Side-chain swaps in a nanobody against an ATP-cone protein

The target is an ATP-cone domain-containing protein from the Microgenomates group, and the sequence used here may be one domain of it. The site is a mostly helical surface, with contributions from a strand and nearby loops.

Target sequence: MDLQVQKKDGTLQPFDRSKISAGVMRSGAGIEEAENVTGQVETWAQGAAQNGVVGATELRAKVLEVLKTVNPTAGTAFESYQKPVVEPVEPESQPQV

Starting nanobody (VHH) sequence: DVQLVESGGGLVQPGGSLRLSCAASGRTFSLIAMGWFRQAPGKEREFIGAIGLRSDSPYYAVSEKGRFTISRDNSKNTLYLQMNSLRPEDTAVYYCAAESPDSGENADIFFQYWGQGTLVTVSS

Predicted structure:
């Protein structure tokens, strides 16, 4: 059984190199840089895992650390990336925008 | 929560084409990344490409970038993967994935929501 990643809600998902590569490339790194970052992070995760599990927050922090070393501009974009806020319906803070 | 349902998989001959669809429900996806991944038997899951927040243009990681095209129809909340010139090595389960839409979820490192996958078999 390979590495698992524990999400904030406690659920486990398999460690997935392709998710790391996709996120690194979203930040502007090239494919060679993304593979480099992913490989370093995977090696770290194998050593850092406890009972085959690494936390998602710790994993993100490591990805950021390595990416800033490999491509500082992409690292800054990765660090500052914010997902759009998707609020629960029903509030009525109404006519915005 | 977000639900993703892939469709369009099946058996196709080498050189053929196939278009996969991923219908999303629960949230509007025009402002978050959605993408395609695949996993061939015995191999690690592979990122194919994604489309999302920073640009209307998709970006790709898979070695055959010229054969695959990703597009999105925001009026239908549907993501597409057009695959052309298919080869036996494209045989895999294809997954649609989306970033978490949750405002408090910055620690999910990339894609939190996944479909169940649709099988594409390229074989004579």
């Amino acid at each position: 059984m390979d590495l698992q990643v524990q999400k904030k809600d406690g659920t486990l998902q398999p460690f997935d190199r392709s998710k790391i590569s996709a996120g690194v490339m979203r930040s502007g790194a090239g494919i060679e840089e993304a593979e480099n970052v992913t490989g370093q992070v995977e090696t770290w995760a194998q050593g850092a895992a406890q009972n085959g599990v690494v936390g998602a927050t710790e994993l993100r922090a490591k990805v950021l650390e390595v990416l800033k070393t490999v491509n500082p501009t992409a690292g800054t974009a990765f660090e500052s990336y914010q997902k759009p806020v998707v609020e629960p319906v029903e509030p009525e803070s109404q006519p915005q925008v | 929560d977000v639900q993703l349902v892939e469709s369009g998989g099946g058996l196709v001959q080498p050189g053929g084409s196939l278009r996969l669809s991923c219908a999303a429900s629960g949230r509007t996806f025009s402002l978050i990344a959605m993408g395609w991944f695949r996993q061939a038997p015995g191999k690690e899951r592979e990122f194919i490409g994604a489309i999302g927040l920073r640009s209307d243009s998709p970006y790709y990681a898979v070695s055959e970038k010229g054969r695959f095209t990703i597009s999105r129809d925001n009026s239908k909340n549907t993501l597409y993967l057009q695959m052309n010139s298919l080869r036996p090595e494209d045989t895999a389960v294809y997954y649609c994935a989306a970033e978490s839409p949750d405002s408090g979820e910055n620690a999910d490192i990339f894609f939190q929501y996944w479909g169940q996958g649709t099988l594409v078999t390229v074989s004579s």

Every structure and every effect on binding described here is computed, with nothing measured. Residues are numbered sequentially along each chain, without an antibody numbering scheme. Each mutant makes one swap in the binder and is compared with the running best, which at first is the starting design.

The first mutant, L31→I in CDR1, is a better predicted binder. The leucine only grazes target P84, and the isoleucine has no lasting contact at all. The nanobody shifts, bringing its I32 against target Y81 while its E99 loses a salt bridge to target R26. The benefit is therefore probably indirect, perhaps coming from the way the loop sits. This mutant becomes the running best.

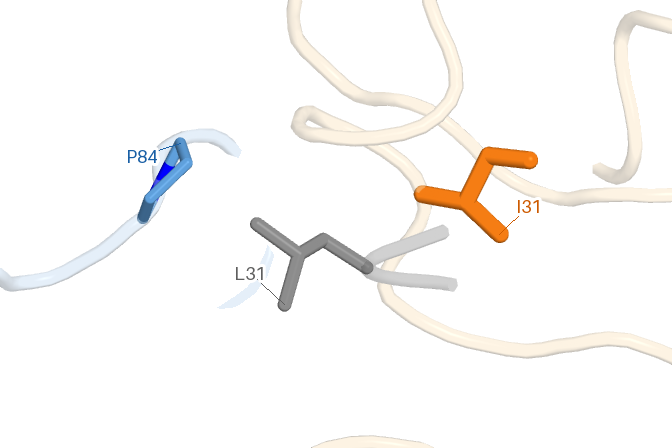
L31→I beside target P84, with the old side chain in gray, the new one in orange and the target in blue. Throughout, dashed lines are the polar contacts of just the one model drawn; the text follows the consensus of the predictions, so the two can differ.

With G52→R in CDR2, predicted affinity increases greatly. Glycine has no side chain to offer and makes no regular contact. Arginine lies against target R26 and hydrogen-bonds to the backbone of both M25 and R26. Backbone carbonyls are good partners for its guanidinium group, which may explain how a positive residue fits beside another arginine. Binder E99 also recovers its salt bridge to R26, while letting go of target Y81. The swap is carried forward.

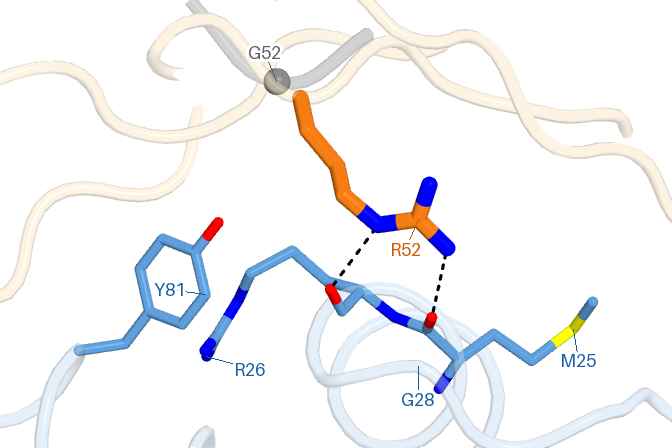
G52→R with target M25, R26, G28 and Y81.

A33→W in CDR1 ranks worse. Alanine rests against target R26, and tryptophan reaches Y81 as well. The pose changes, however: binder I32 loses both of those partners, and binder F37 leaves target K19. The large indole seems to win its contact by displacing its neighbours, so alanine stays.

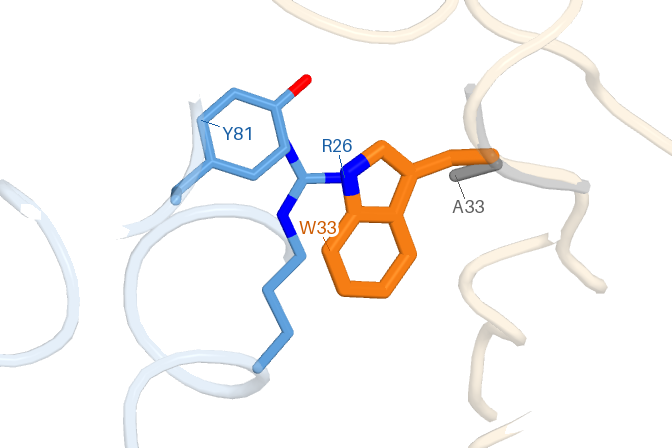
A33→W with target R26 and Y81, the old binder superimposed on the new pose.

In CDR3, P101→I has a positive predicted effect. Proline brushes the target from Y81 to P84, and isoleucine is just as lightly engaged, with Y81 and K83. These contacts do little to explain the gain. Further along the loop, binder E105 now meets target D9, so removing proline's backbone constraint may let CDR3 settle differently. The running best takes on I101 alongside I31 and R52.

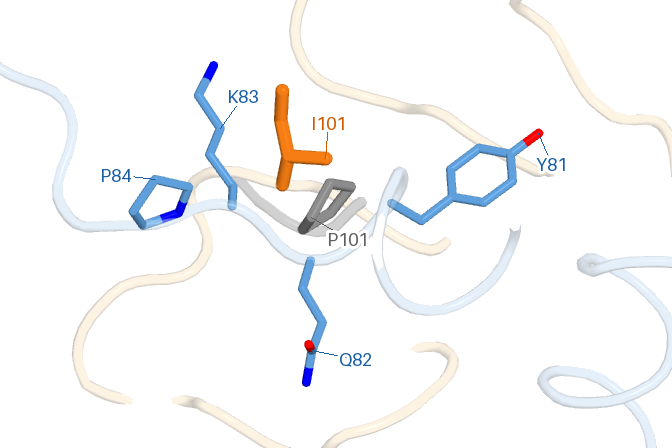
P101→I with target Y81, Q82, K83 and P84.

The CDR3 mutant F110→Y is predicted to bind worse. Phenylalanine nestles among the target's helices, against K19, I20, G23, V63 and F78. Tyrosine keeps all of these and adds a backbone hydrogen bond with K19. Elsewhere contacts are traded: binder E99 and D108 settle against target R26 and K7, while binder E105 and N106 lose target D9 and K7. A likely cost is placing a hydroxyl in a largely nonpolar pocket.

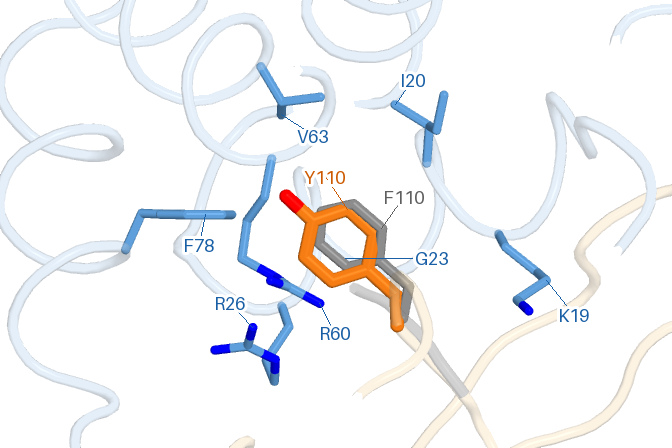
F110→Y among target K19, I20, G23, V63 and F78.

F110→V, at the same position, gives a far poorer predicted binder. Valine touches target K19, A22 and G23 but no longer reaches I20, V63 or F78, and the nanobody moves on the surface. Being hydrophobic is apparently not enough here, since the side chain must also fill the space.

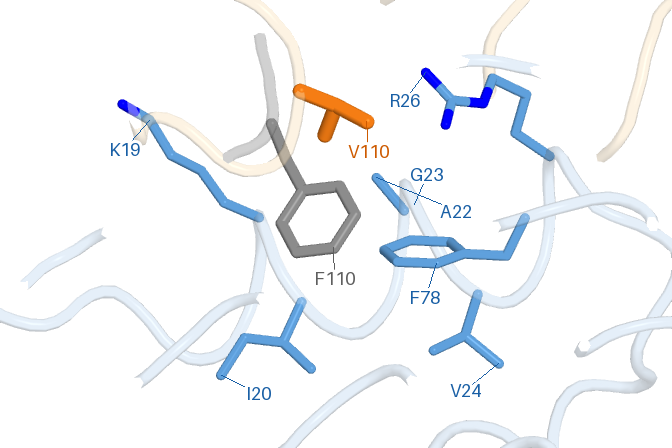
F110→V with target K19, I20, A22, G23 and F78.

Predicted affinity decreases sharply with E99→T in CDR3. Glutamate forms a salt bridge with target R26, which the shorter, neutral threonine cannot reproduce. The mutant cannot be placed reliably on the target, so its contacts are unknown, but losing that charge pair is a plausible cause.

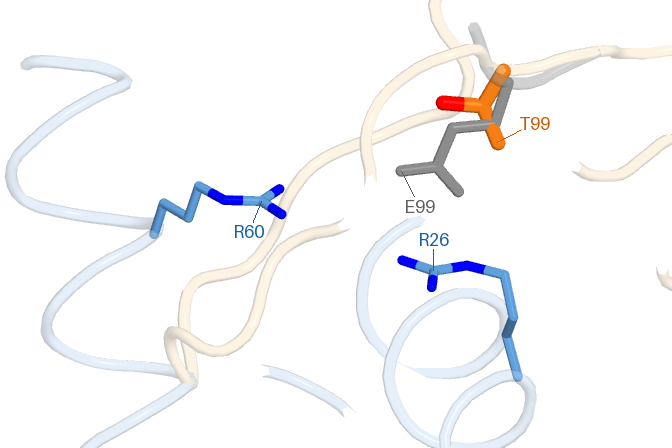
E99→T with target R26 and R60, the mutant superimposed on the earlier design's pose.

I109→E, also in CDR3, leaves predicted affinity about unchanged. Isoleucine skims target A56 and R60, whereas glutamate lies along K7 and forms salt bridges with K7 and K19. Charged groups give up favourable interactions with water when they pair, which may cancel the benefit here. The running best keeps its isoleucine.

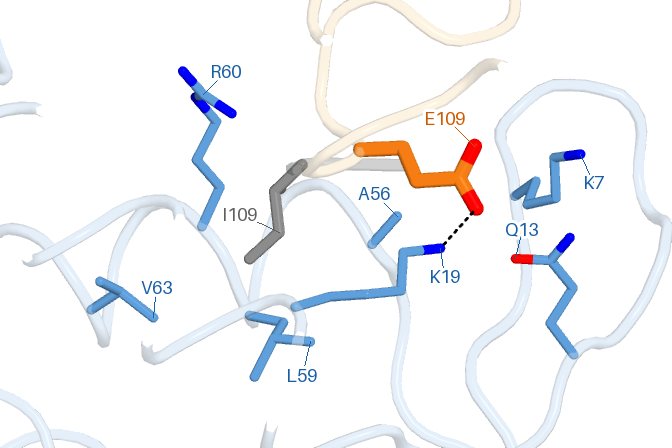
I109→E with target K7, K19, A56 and R60.

Next door, the charge reversal D108→R has a negative predicted effect. In the running best, the aspartate has no consistent partner on the target. Arginine comes up against target R60, putting like charges close together, and binder E105 and N106 lose their hold on target D9 and K7. Either the repulsion or the disturbed loop could be responsible.

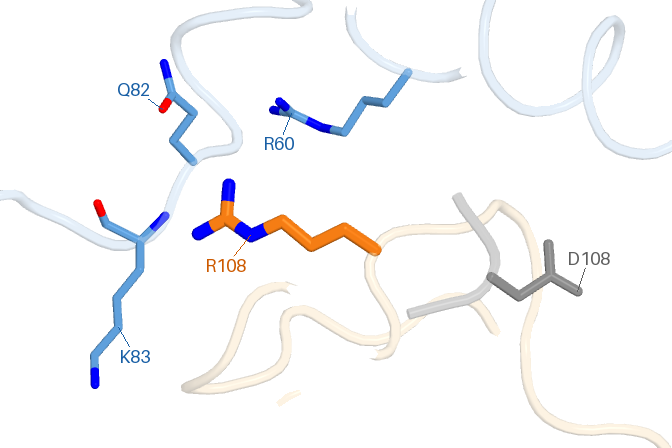
D108→R with target R60, Q82 and K83, the old binder superimposed on the new pose.

Back in CDR2, R52→Q is a poorer predicted binder. In a shifted pose, glutamine keeps the hydrogen bond to the backbone of target R26, but gives up the bond to M25 and the close packing with R26. It instead leans on target Y81 and hydrogen-bonds to it. Arginine's greater length and extra donors appear better suited to this stretch of backbone, and R52 is retained.

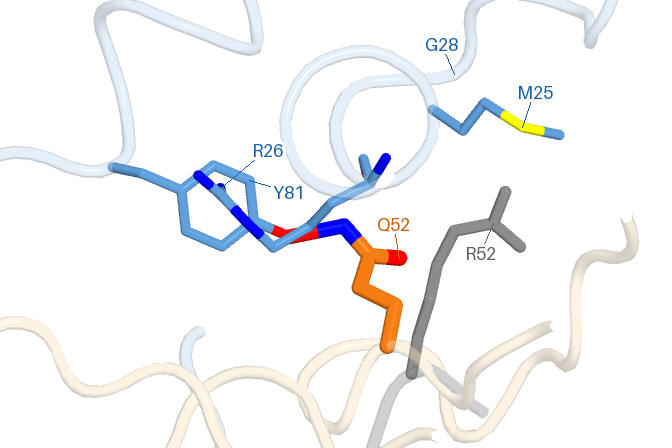
R52→Q with target M25, R26, G28 and Y81.

Another CDR2 mutant, Y59→M, ranks far worse. Tyrosine lies across target M25 and R26 and hydrogen-bonds to the backbone of A22. Methionine still touches M25 and R26 but lacks that bond. Other binder residues suffer too: R52 loses its bond to target M25, I32 leaves target R26, and V62 leaves target I31. A flexible chain may brace this region less well than a flat ring.

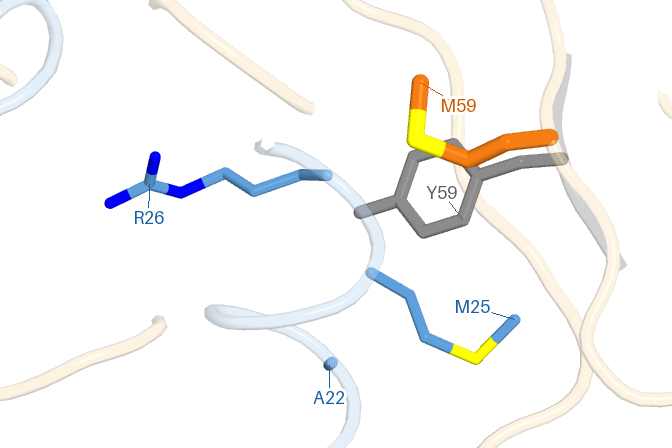
Y59→M with target A22, M25 and R26.

Y59→F is predicted to bind about as well as the running best. Phenylalanine keeps the ring against target M25 and R26 and drops the hydrogen bond to A22, while some contacts elsewhere also lapse. This separates the two parts of tyrosine: the hydroxyl looks dispensable, so the missing ring is the likelier problem with methionine. With no gain from the swap, tyrosine stays.

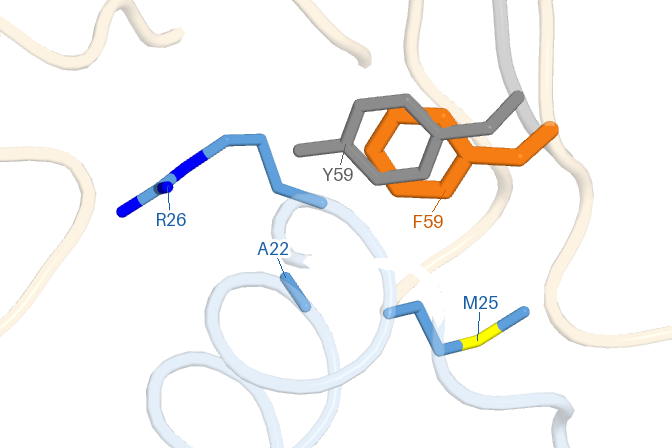
Y59→F with target A22, M25 and R26.

Returning to CDR3, F110→Q has a strongly negative predicted effect. No dependable binding arrangement emerges, so new contacts cannot be described. A polar amide is presumably a poor substitute for the ring that sits against target I20, V63 and F78.

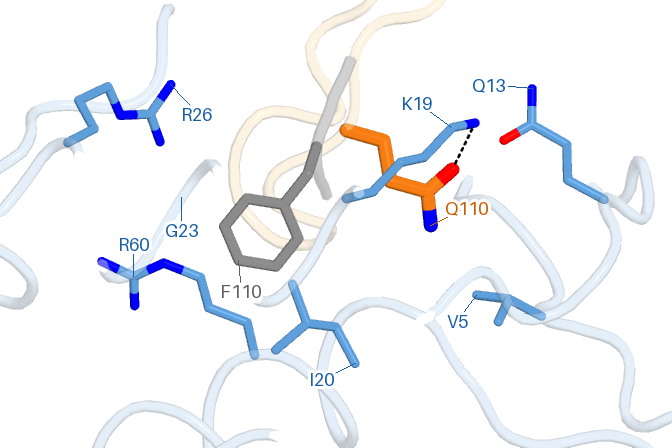
F110→Q with target K19, I20, G23, R26 and R60.

The CDR2 mutant Y59→R is predicted to bind far worse. Arginine makes only glancing contact with target R26 and G28, giving up tyrosine's interactions with A22 and M25. The pose moves, and binder R52 loses its bond to M25. With the ring gone, an added positive charge near target R26 may compound the damage. A residue that suits position 52 thus need not suit another position facing the same patch.

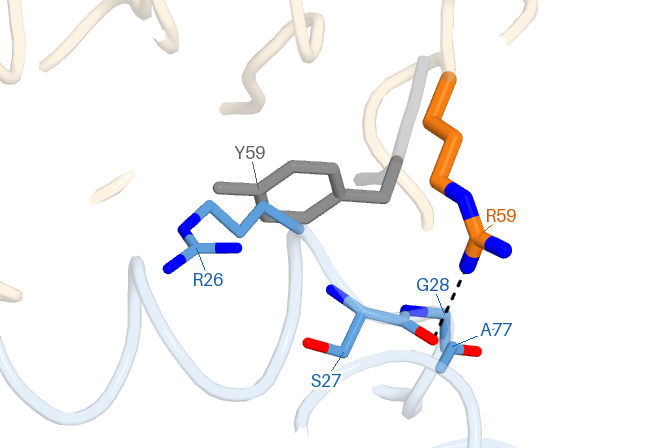
Y59→R with target R26, S27, G28 and A77, the old binder superimposed on the new pose.

With I32→S in CDR1, predicted affinity decreases. Isoleucine presses against target R26 and Y81. Serine offers a hydrogen bond to R26 in exchange, but no longer contacts Y81, and binder R54 loses that tyrosine as well. Nonpolar bulk seems to be worth more here than the new polar contact.

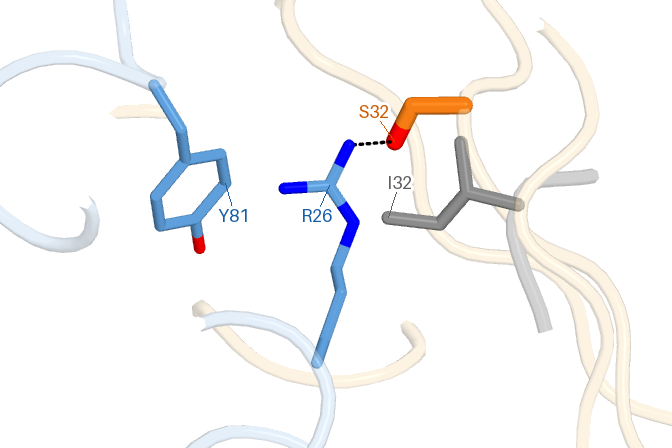
I32→S with target R26 and Y81.

Y59→W in CDR2 is a much poorer predicted binder. Tryptophan reproduces tyrosine's contacts with target A22, M25 and R26, so these do not explain the drop. Around it, binder I32 leaves target R26, R52 loses its bond to target M25, and R54 leaves target Y81. New links from binder E44 and E99 to target R17 and Y81 evidently do not compensate. The larger ring may crowd its neighbours, and the series as a whole suggests that a single six-membered ring fits best.

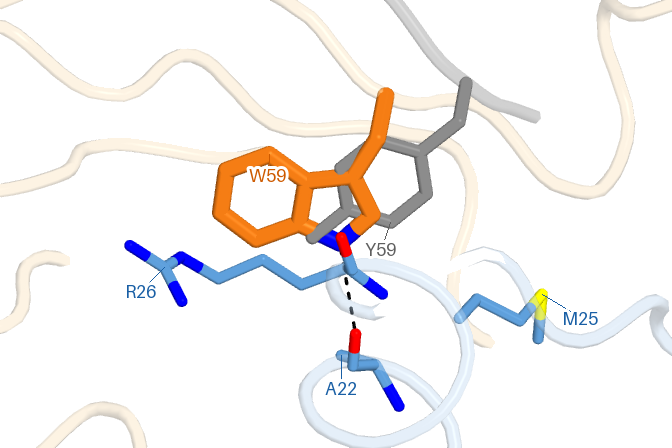
Y59→W with target A22, M25 and R26.

The CDR3 swap A107→Y ranks worse. Alanine sits against K8 in a target loop, whereas tyrosine makes only faint contact with K7 and D9 on either side. Binder E105 and N106 lose their grip on that stretch, although binder D108 picks up target K7 and E44 pairs with target R17. A small side chain probably lets the two loops approach more closely.

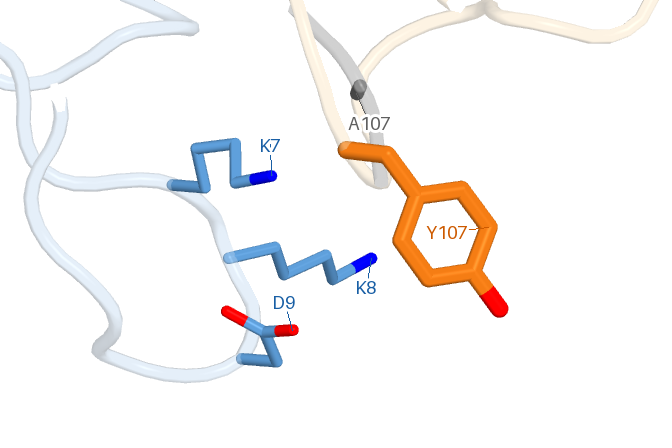
A107→Y with target K7, K8 and D9.

For F110→H in CDR3, predicted affinity decreases steeply. Histidine retains target G23 and F78 but loses K19, I20 and V63, and binder F37 also comes away from K19. Its ring is aromatic, yet smaller and more polar than phenylalanine's. Together with tyrosine, valine and glutamine, it suggests that this pocket needs both size and nonpolar character.

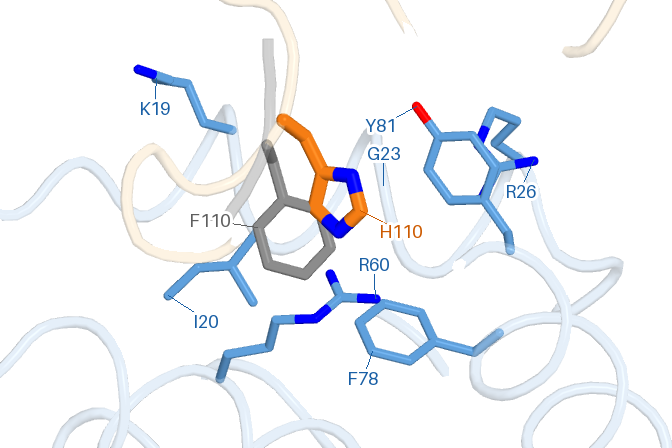
F110→H with target K19, I20, G23 and F78.

The best design overall carries L31→I, G52→R and P101→I. It is predicted to bind far better than the start, and its interface is modelled with confidence.

Final sequence: DVQLVESGGGLVQPGGSLRLSCAASGRTFSIIAMGWFRQAPGKEREFIGAIRLRSDSPYYAVSEKGRFTISRDNSKNTLYLQMNSLRPEDTAVYYCAAESIDSGENADIFFQYWGQGTLVTVSS

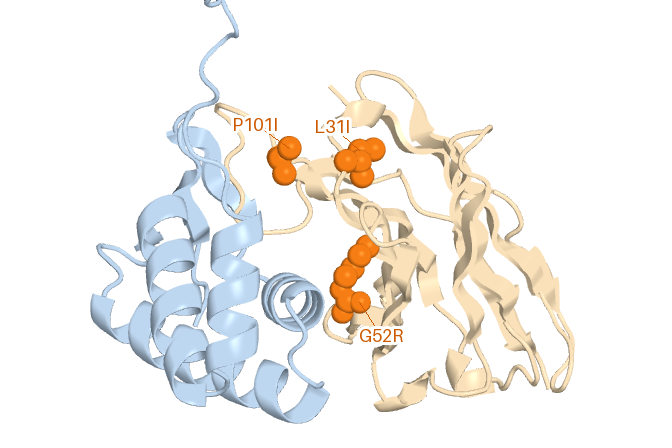
The whole final complex, with the target in pale blue, the binder in pale orange and the side chains from L31→I, G52→R and P101→I as orange spheres.

The predictions favor a binder that fills the pocket between the target's helices and surrounds target R26. For the pocket, they favor phenylalanine at binder position 110. Around R26, they favor glutamate at 99 for the salt bridge, arginine at 52 to reach the target backbone, tyrosine or phenylalanine at 59 for a flat ring, and nonpolar isoleucine at 32. Binder framework residues F37, F47 and W114 add packing and R45 pairs with target D16, though none of these is varied. Isoleucine is preferred at binder positions 31 and 101, apparently for indirect reasons, and 109 accepts either isoleucine or glutamate.

The swaps to avoid, by these predictions, are smaller or more polar residues at 110, a ringless or oversized side chain at 59, and shorter replacements at 32, 52 or 99. Arginine at 108 is also disfavored, as are bulky aromatics at 33 and 107, where alanine seems to leave neighbouring residues room to make their own contacts.